# Mutating an antibody against a bacterial hydrolase

Our target is a bacterial hydrolase: MDRKRVIYIDVDDTLIRTVGTTQIPMPASVDFVRRMHAAGHTLYCWSRGGGDYSRDVATSLGIADCFTGFLPKPDICLDDRGDKLLDYCDVILPSNAANH

Our starting antibody Fv, with heavy (HC) and light (LC) chains each numbered sequentially: VH: QVELVQSGAEVKKPGESLKISCKGSGYTSPMDVFGWVRQAPGKGLEWMGIIFLNDGVTRYSPSFQGQVTISADKSISTAYLQWSSLKASDTAMYYCARTTLTRYGRVYDYWGQGTLVTVSS VL: DIALTQPASVSGSPGQSITISCTGTSSDIGNDFRASWYQQHPGKAPKLMIYEDSKRPSGVSNRFSGSKSGNTASLTISGLQAEDEADYYCSSGPYSPSGVVFGGGTKLTVL

Structure prediction before any mutation:
């Protein structure tokens, strides 16, 4: 059994792409969210647009129930690791979502 | 293009119930979110609430929470606004609109023609 | 309590440029939120003219432009025409509870 992970999922240019006033789902990323939730991982959705924005996008995509929480992205991080705070984090670009 | 067609004007008495509709047609999406906006005679626009068509989730303006019910029938791309007991102060034009999510706020990009509701004794 | 303040009325002559202001707090307009503008002719539904402070939807004349400075959004109509006579509403606001705030509206008269 693989280790349960905590996964943060971005919104803009990750779950959706916006053209004019229309939001278009990015299916590979939506599928990744569903697969990671089904595998028992803990998911958070976060955005520079804030937690309420993150929740609304996930709700419109029908995947809000896959997330444990909805967060703003931080403006300030107080962390003893400084600029290395993501060293323990696997970073996946949306273009590679289907390969994981 | 999205078109929103609302049900016809209504004349009602206080205490009566009412359900008005807004049907979307043309290019539609499961991500569509429909909002309801009130405009009292000679007054401005007031946001009432929204419904996420995909799963029926509603969110209400605090001023309208408990005053109206917003619902939808996804199979016919239709949103509804309903009152269990109308008041004279409910006399207004009611618009539905498609709202789109942006990280910078909501945008109402397509509007229905409006439904005039008149409530008088 | 959230409020977007617009002048009640503005007027101009054909061919002039006019500007309609919309002022709120930094939590309404100034920082992360961007304004939209709606045109409403008498008896008609509102029409989206500007979104994200300055973007025009397809089919909206380039005579309509939007800008923002601090907590004030502005709609500018150049080359004013008789058909521009309408009510204009700004909107912006917080996502909680996933809504928007509309300004009180501005009546534009073309003289």
């Amino acid at each position: 059994m693989d280790r349960k992970r905590v996964i943060y999922i971005d919104v803009d240019d990750t779950l959706i792409r916006t053209v004019g006033t229309t939001q278009i789902p990015m299916p590979a990323s939506v599928d990744f969210v569903r697969r990671m939730h089904a595998a028992g991982h803990t998911l958070y959705c976060w955005s520079r647009g804030g937690g309420d924005y993150s929740r609304d996008v996930a709700t419109s995509l029908g995947i809000a129930d896959c997330f444990t929480g909805f967060l703003p992205k931080p403006d300030i991080c107080l962390d003893d690791r400084g600029d290395k705070l993501l060293d323990y984090c696997d970073v996946i670009l949306p273009s590679n979502a289907a390969n994981h | 293009q999205v078109e929103l067609v609302q049900s016809g004007a209504e004349v009602k008495k206080p205490g009566e119930s009412l359900k008005i509709s807004c049907k979307g047609s043309g290019y539609t999406s499961p991500m569509d979110v429909f909002g309801w906006v009130r405009q009292a005679p000679g007054k401005g626009l007031e946001w009432m609430g929204i419904i996420f068509l995909n799963d029926g989730v509603t969110r209400y303006s605090p001023s309208f929470q408990g005053q109206v019910t917003i619902s939808a029938d996804k199979s016919i791309s239709t949103a509804y606004l309903q009152w269990s007991s109308l008041k004279a102060s409910d006399t207004a034009m009611y618009y539905c609109a498609r709202t789109t999510l942006t990280r910078y706020g909501r945008v109402y990009d397509y509007w229905g023609q409006g439904t005039l509701v008149t409530v008088s004794s | 309590d959230i409020a977007l303040t617009q002048p009640a009325s503005v007027s101009g002559s054909p061919g002039q440029s006019i500007t309609i202001s919309c002022t709120g707090t930094s939590s309404d307009i100034g920082n992360d939120f961007r304004a939209s503008w709606y045109q409403q002719h008498p008896g008609k539904a509102p029409k989206l003219m500007i979104y994200e402070d300055s973007k025009r939807p397809s089919g909206v004349s380039n005579r309509f432009s939007g800008s923002k400075s601090g907590n004030t959004a502005s709609l500018t109509i150049s080359g004013l025409q008789a058909e521009d006579e309408a009510d204009y509403y700004c909107s912006s606001g917080p996502y909680s509870p996933s809504g928007v705030v509309f300004g009180g509206g501005t009546k534009l008269t073309v003289l």

Every structure and binding outcome we discuss comes from a structure prediction model, and none has been measured.

## HC F52S and HC R103Y

We begin with HC F52S in CDR-H2 and HC R103Y in CDR-H3, and the modelled interface deteriorates sharply. In the starting design, our template, HC Phe52 rests against Asp56, Thr59 and Ser60 on a target helix, while HC Arg103 lies against target Tyr53. The mutant cannot be placed reliably, and we cannot separate the two mutations' effects.

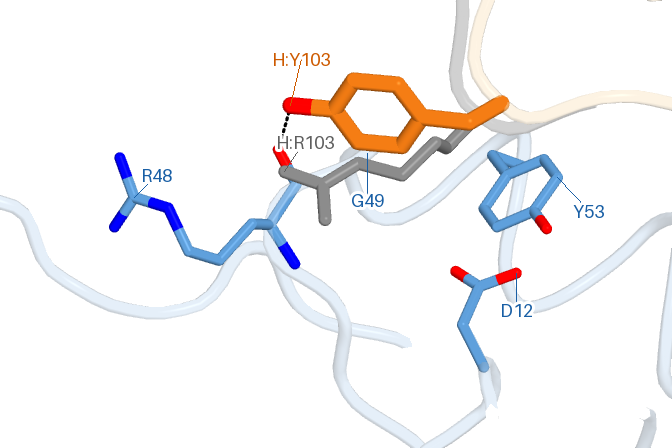
HC R103Y near target Asp12, Arg48, Gly49 and Tyr53, with the old side chain gray, the new one orange and target residues blue. Here and below, any dashes link polar atoms that lie close in one sampled model; only those that persist from model to model count as bonds in the text.

## HC F52N

On its own, HC F52N comes out behind in the prediction. Asparagine only grazes target Asp56, Thr59 and Ser60, which the ring covered. New contacts appear elsewhere, including a salt bridge from LC Asp32 to target Arg48, but neighboring HC Asn54 and HC Val57 lose contacts with the helix. A small amide probably cannot replace that broad aromatic surface.

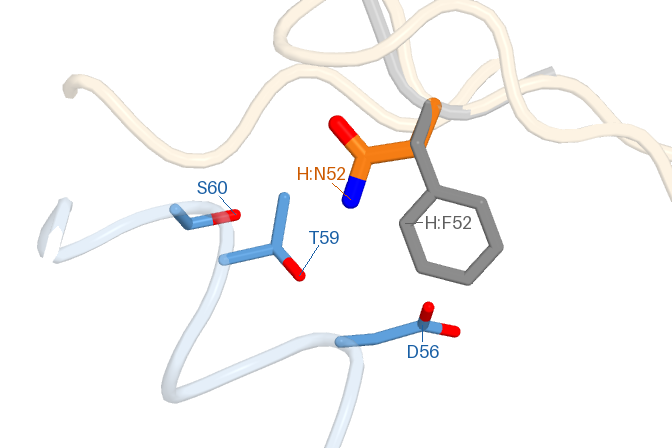
HC F52N beside target Asp56, Thr59 and Ser60, with the template laid onto the new pose.

## HC N54A

With HC N54A, also in CDR-H2, the modelled interface improves. The hydrogen bond to the backbone of target Ser60 disappears, and alanine merely brushes target Thr59, Ser60 and Gly62. Meanwhile, HC Thr100 gains packing against target Gln23. Perhaps the old bond does not repay the cost of stripping water from the amide. This mutant becomes our template.

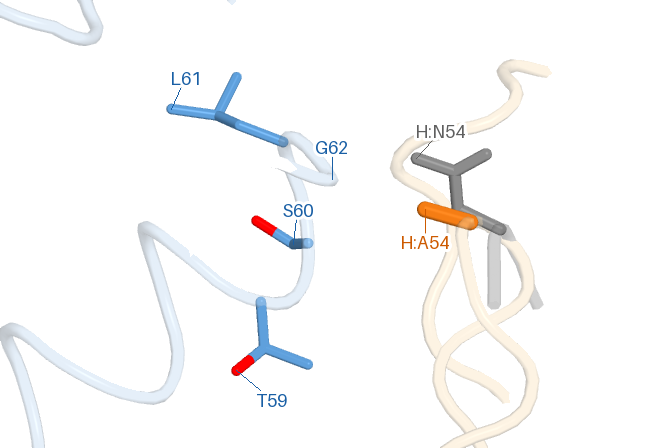
HC N54A alongside target Thr59, Ser60, Leu61 and Gly62.

## HC T100L and LC S98R

Pair HC T100L in CDR-H3 with LC S98R in CDR-L3, and predicted affinity is lower. Leucine still touches target Thr21 and Gln23, but threonine's hydrogen bond to the Thr21 backbone is gone. LC position 98 makes no consistent contact before or after. The missing bond is a plausible cause, although either mutation could contribute.

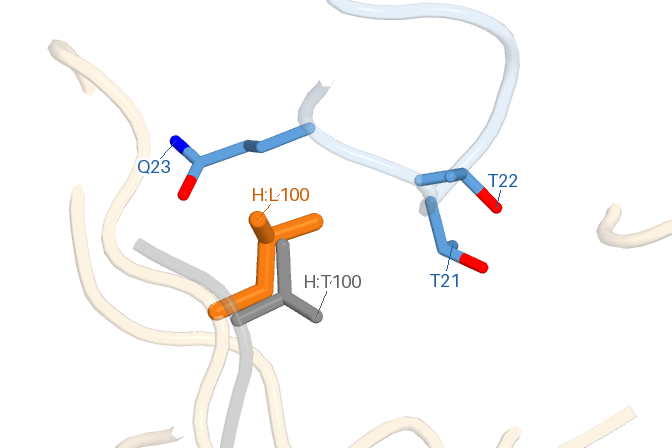
HC T100L with target Thr21, Thr22 and Gln23.

## LC Y95M

LC Y95M, in CDR-L3, leaves predicted affinity about the same. Tyrosine leans on target Asp52 and Tyr53, whereas methionine finds no lasting contact. That packing apparently contributes little, and we keep the template.

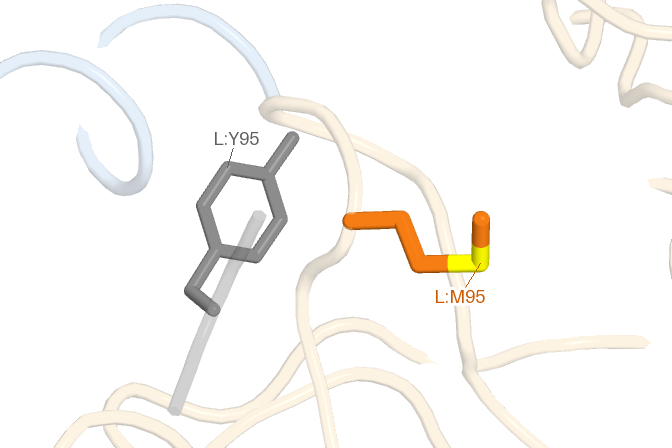
LC Y95M, with the template laid onto the new pose and no target residue near enough to draw.

## HC D109T

Back in CDR-H3, HC D109T comes out roughly level in the prediction. Threonine stays against target Thr21 but loses aspartate's hydrogen bond to it. Elsewhere, HC Arg59 gains packing against target Asp56, while HC Thr100 loses its packing against target Thr21. These changes may offset one another, and the template retains aspartate.

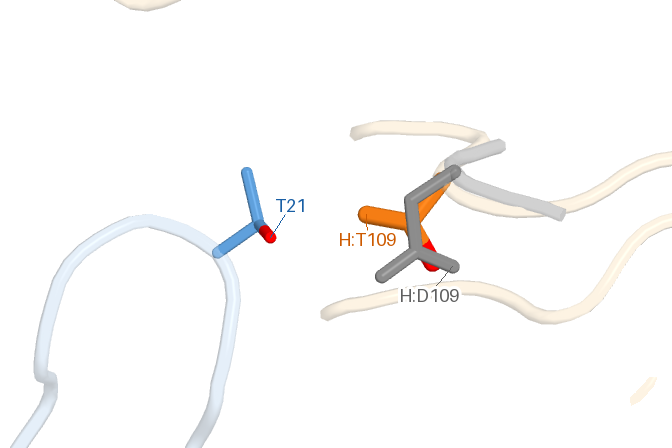
HC D109T next to target Thr21.

## HC R103P

HC R103P is computed to be favorable. Proline sits against target Tyr53, as arginine did, and LC Tyr51 loses its contact with target Gly20, so contacts alone do not explain the gain. Proline restricts the backbone and may steady CDR-H3 in a suitable shape. We carry it forward alongside HC Ala54.

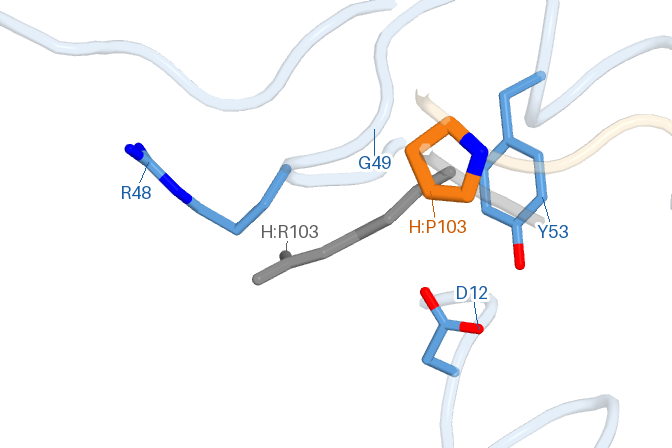
HC R103P near target Asp12, Arg48, Gly49 and Tyr53.

## HC P30L and HC F52S

Combining HC P30L in CDR-H1 with HC F52S puts the mutant far behind in the prediction. In the template, HC Pro30 only skims target Ser60, while HC Phe52 covers target Asp56, Thr59 and Ser60. No dependable pose emerges for the mutant. Our earlier results make the missing ring the likelier culprit, without clearing the leucine.

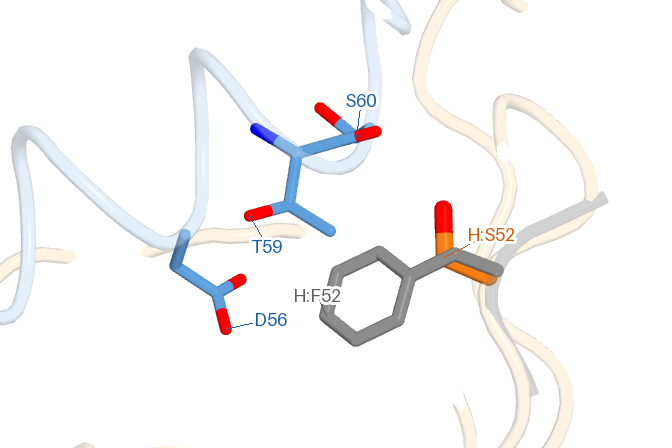
HC F52S beside target Asp56, Thr59 and Ser60, with the mutant laid onto the template's pose.

## HC M31N and HC P103N

Predicted affinity is much lower with HC M31N and HC P103N together. From CDR-H1, HC Met31 spans target strand residues Ile16, Gln23 and Pro25 and helix residues Ser60 and Leu61, while HC Pro103 meets target Tyr53. A short, polar asparagine probably suits methionine's partly hydrophobic patch poorly. But the mutant's placement is uncertain, and losing proline may matter too.

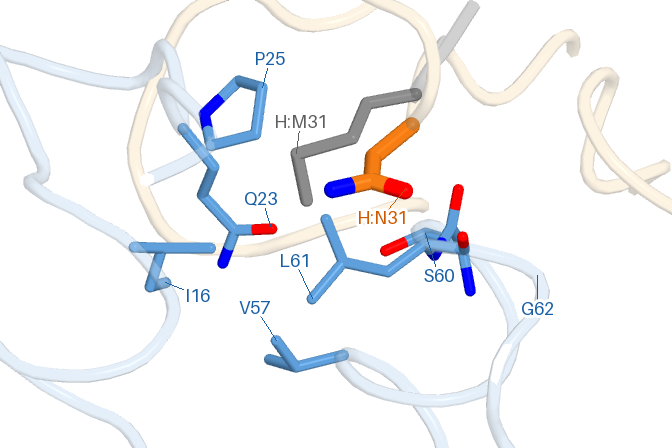
HC M31N laid onto the template's pose, among target residues including Ile16, Gln23, Pro25, Ser60 and Leu61.

## HC F52H and HC L101N

Now take HC F52H with HC L101N in CDR-H3: the modelled interface deteriorates. Histidine keeps phenylalanine's packing against target Asp56 and Thr59 and hydrogen-bonds to Asp56 and Ser60. HC Asn101 preserves leucine's backbone hydrogen bond to target Gln23 and its contact with Asp56, and also reaches target Tyr53. Notice that added hydrogen bonds guarantee nothing. Burying polar groups at either position may cost more than it returns.

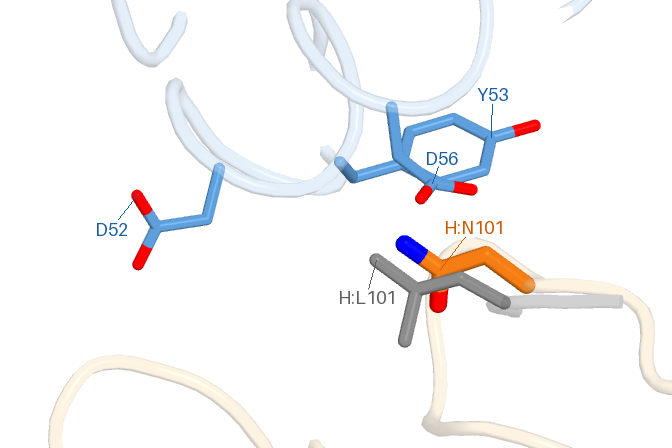
HC L101N with target Asp52, Tyr53 and Asp56.

## HC D55I

HC D55I, in CDR-H2, is computed to be strongly unfavorable. Aspartate scarcely reaches target Thr59 and Gly62, whereas isoleucine settles against Thr59, so the contacts do not account for the result. Possibly a branched, hydrophobic side chain disturbs this loop at the interface's edge.

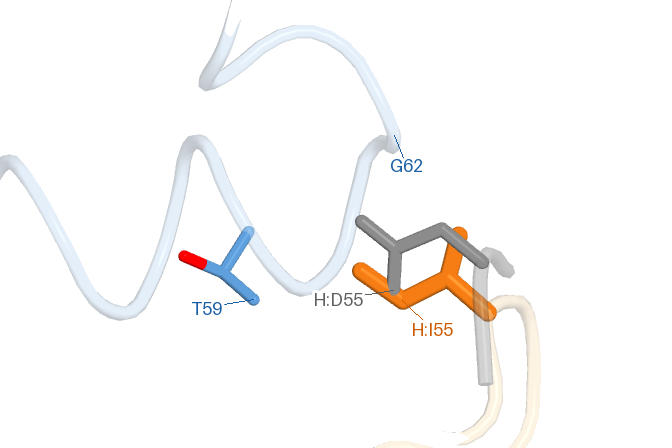
HC D55I near target Thr59 and Gly62.

## HC D109L

With HC D109L, predicted affinity is lower. Leucine keeps the packing against target Thr21 but drops the hydrogen bond, and HC Arg98 loses its bond to target Thr22. HC Pro30 does gain contact with target Pro25. Recall that threonine gave up the same Thr21 bond with little effect, so leucine's hydrophobic bulk, or the disturbance of HC Arg98, seems the better explanation.

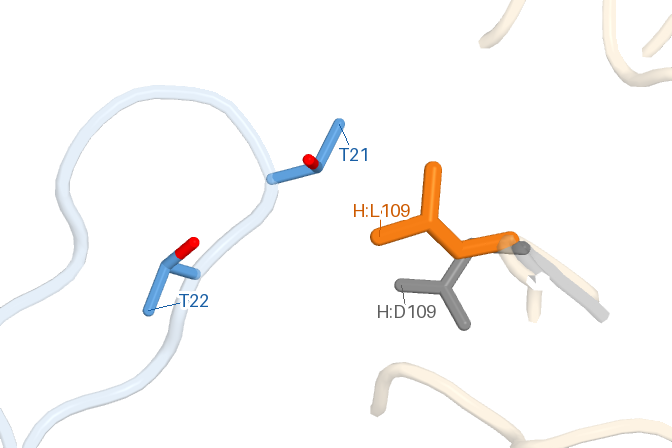
HC D109L beside target Thr21 and Thr22.

## HC R106Y and HC V107P

The neighboring CDR-H3 mutations HC R106Y and HC V107P come out far behind in the prediction. Tyrosine replaces arginine's salt bridge to target Asp56 with a hydrogen bond and packing. HC position 107 has no stable target contact either way, and HC Arg98 again loses its bond to target Thr22. Proline might distort the loop, but this pair cannot tell us which mutation is responsible.

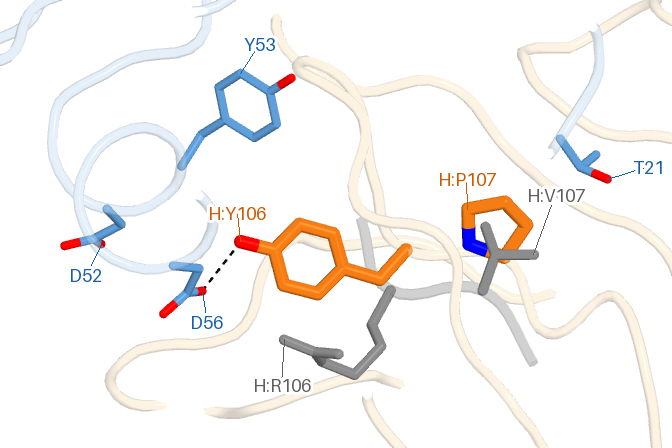
HC R106Y and HC V107P with target Thr21, Asp52, Tyr53 and Asp56.

## HC R59G and HC R98H

When HC R59G in CDR-H2 joins HC R98H in CDR-H3, the modelled interface deteriorates severely. In the template, HC Arg59 forms a salt bridge with target Asp56, and HC Arg98 hydrogen-bonds to target Thr22. The mutant yields no trustworthy pose. Glycine has no side chain, and histidine is shorter than arginine and mostly neutral, so either could remove useful support.

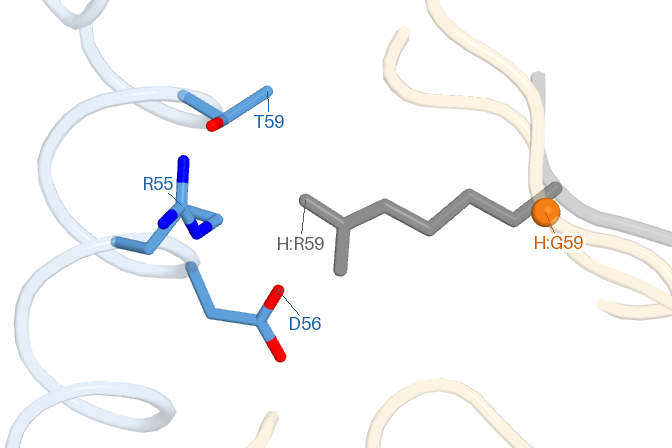
HC R59G near target Arg55, Asp56 and Thr59.

## HC D55R and HC R106Y

HC D55R with HC R106Y comes out ahead in the prediction. Where aspartate hardly met the target, HC Arg55 hydrogen-bonds to the backbone of target Gly62, just past the helix. HC Tyr106 again trades the salt bridge to target Asp56 for a hydrogen bond and packing, and HC Met31 loses contact with target Ile16.

Arginine may suit the exposed carbonyls at a helix's end, though neither mutation can take sole credit. Since tyrosine is tolerated here, suspicion for the earlier setback shifts toward HC V107P. Both new mutations enter the template.

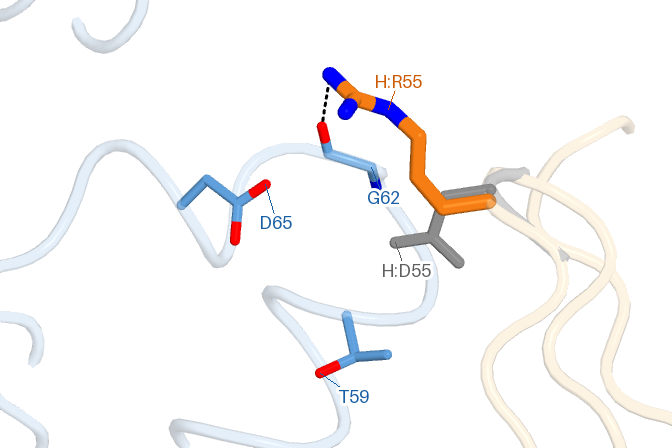
HC D55R with target Thr59, Gly62 and Asp65.

## HC N54A, D55R, R103P and R106Y together

Our best design carries these four mutations and comes out far ahead of the start in the prediction: VH: QVELVQSGAEVKKPGESLKISCKGSGYTSPMDVFGWVRQAPGKGLEWMGIIFLARGVTRYSPSFQGQVTISADKSISTAYLQWSSLKASDTAMYYCARTTLTPYGYVYDYWGQGTLVTVSS VL: DIALTQPASVSGSPGQSITISCTGTSSDIGNDFRASWYQQHPGKAPKLMIYEDSKRPSGVSNRFSGSKSGNTASLTISGLQAEDEADYYCSSGPYSPSGVVFGGGTKLTVL

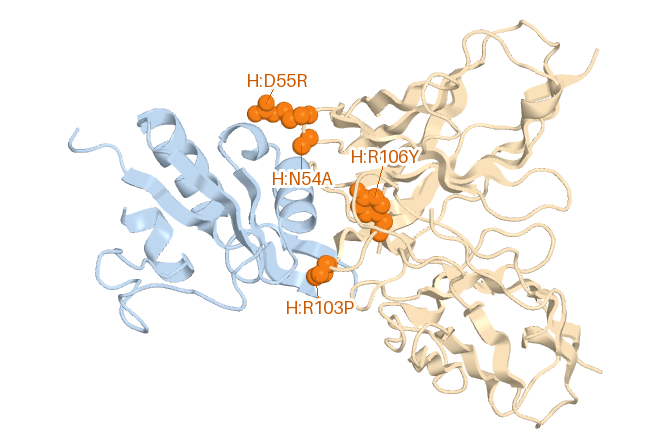
The whole final complex, with the target pale blue, the antibody pale orange and side chains that differ from the start as orange spheres.

So what does this target want? Along its helix, the predictions favor an aromatic, nonpolar HC Phe52, with HC Arg59 and HC Tyr106 supplying polar partners for target Asp56. They favor a small alanine at HC position 54 and proline at HC position 103, against target Gly49 and Tyr53. At the helix's end they favor HC Arg55, at least alongside HC Tyr106.

Toward the target's strands and adjoining loop, the predictions support keeping hydrophobic HC Met31 and HC Leu101 and hydrogen-bonding HC Arg98 and HC Thr100. As with HC Arg59, that evidence comes from paired mutations. HC position 109 accepts a small polar residue, aspartate or threonine.

The predictions argue against small or polar replacements for HC Phe52, bulky aliphatic residues at HC positions 55 and 109, and, more tentatively, proline at HC position 107.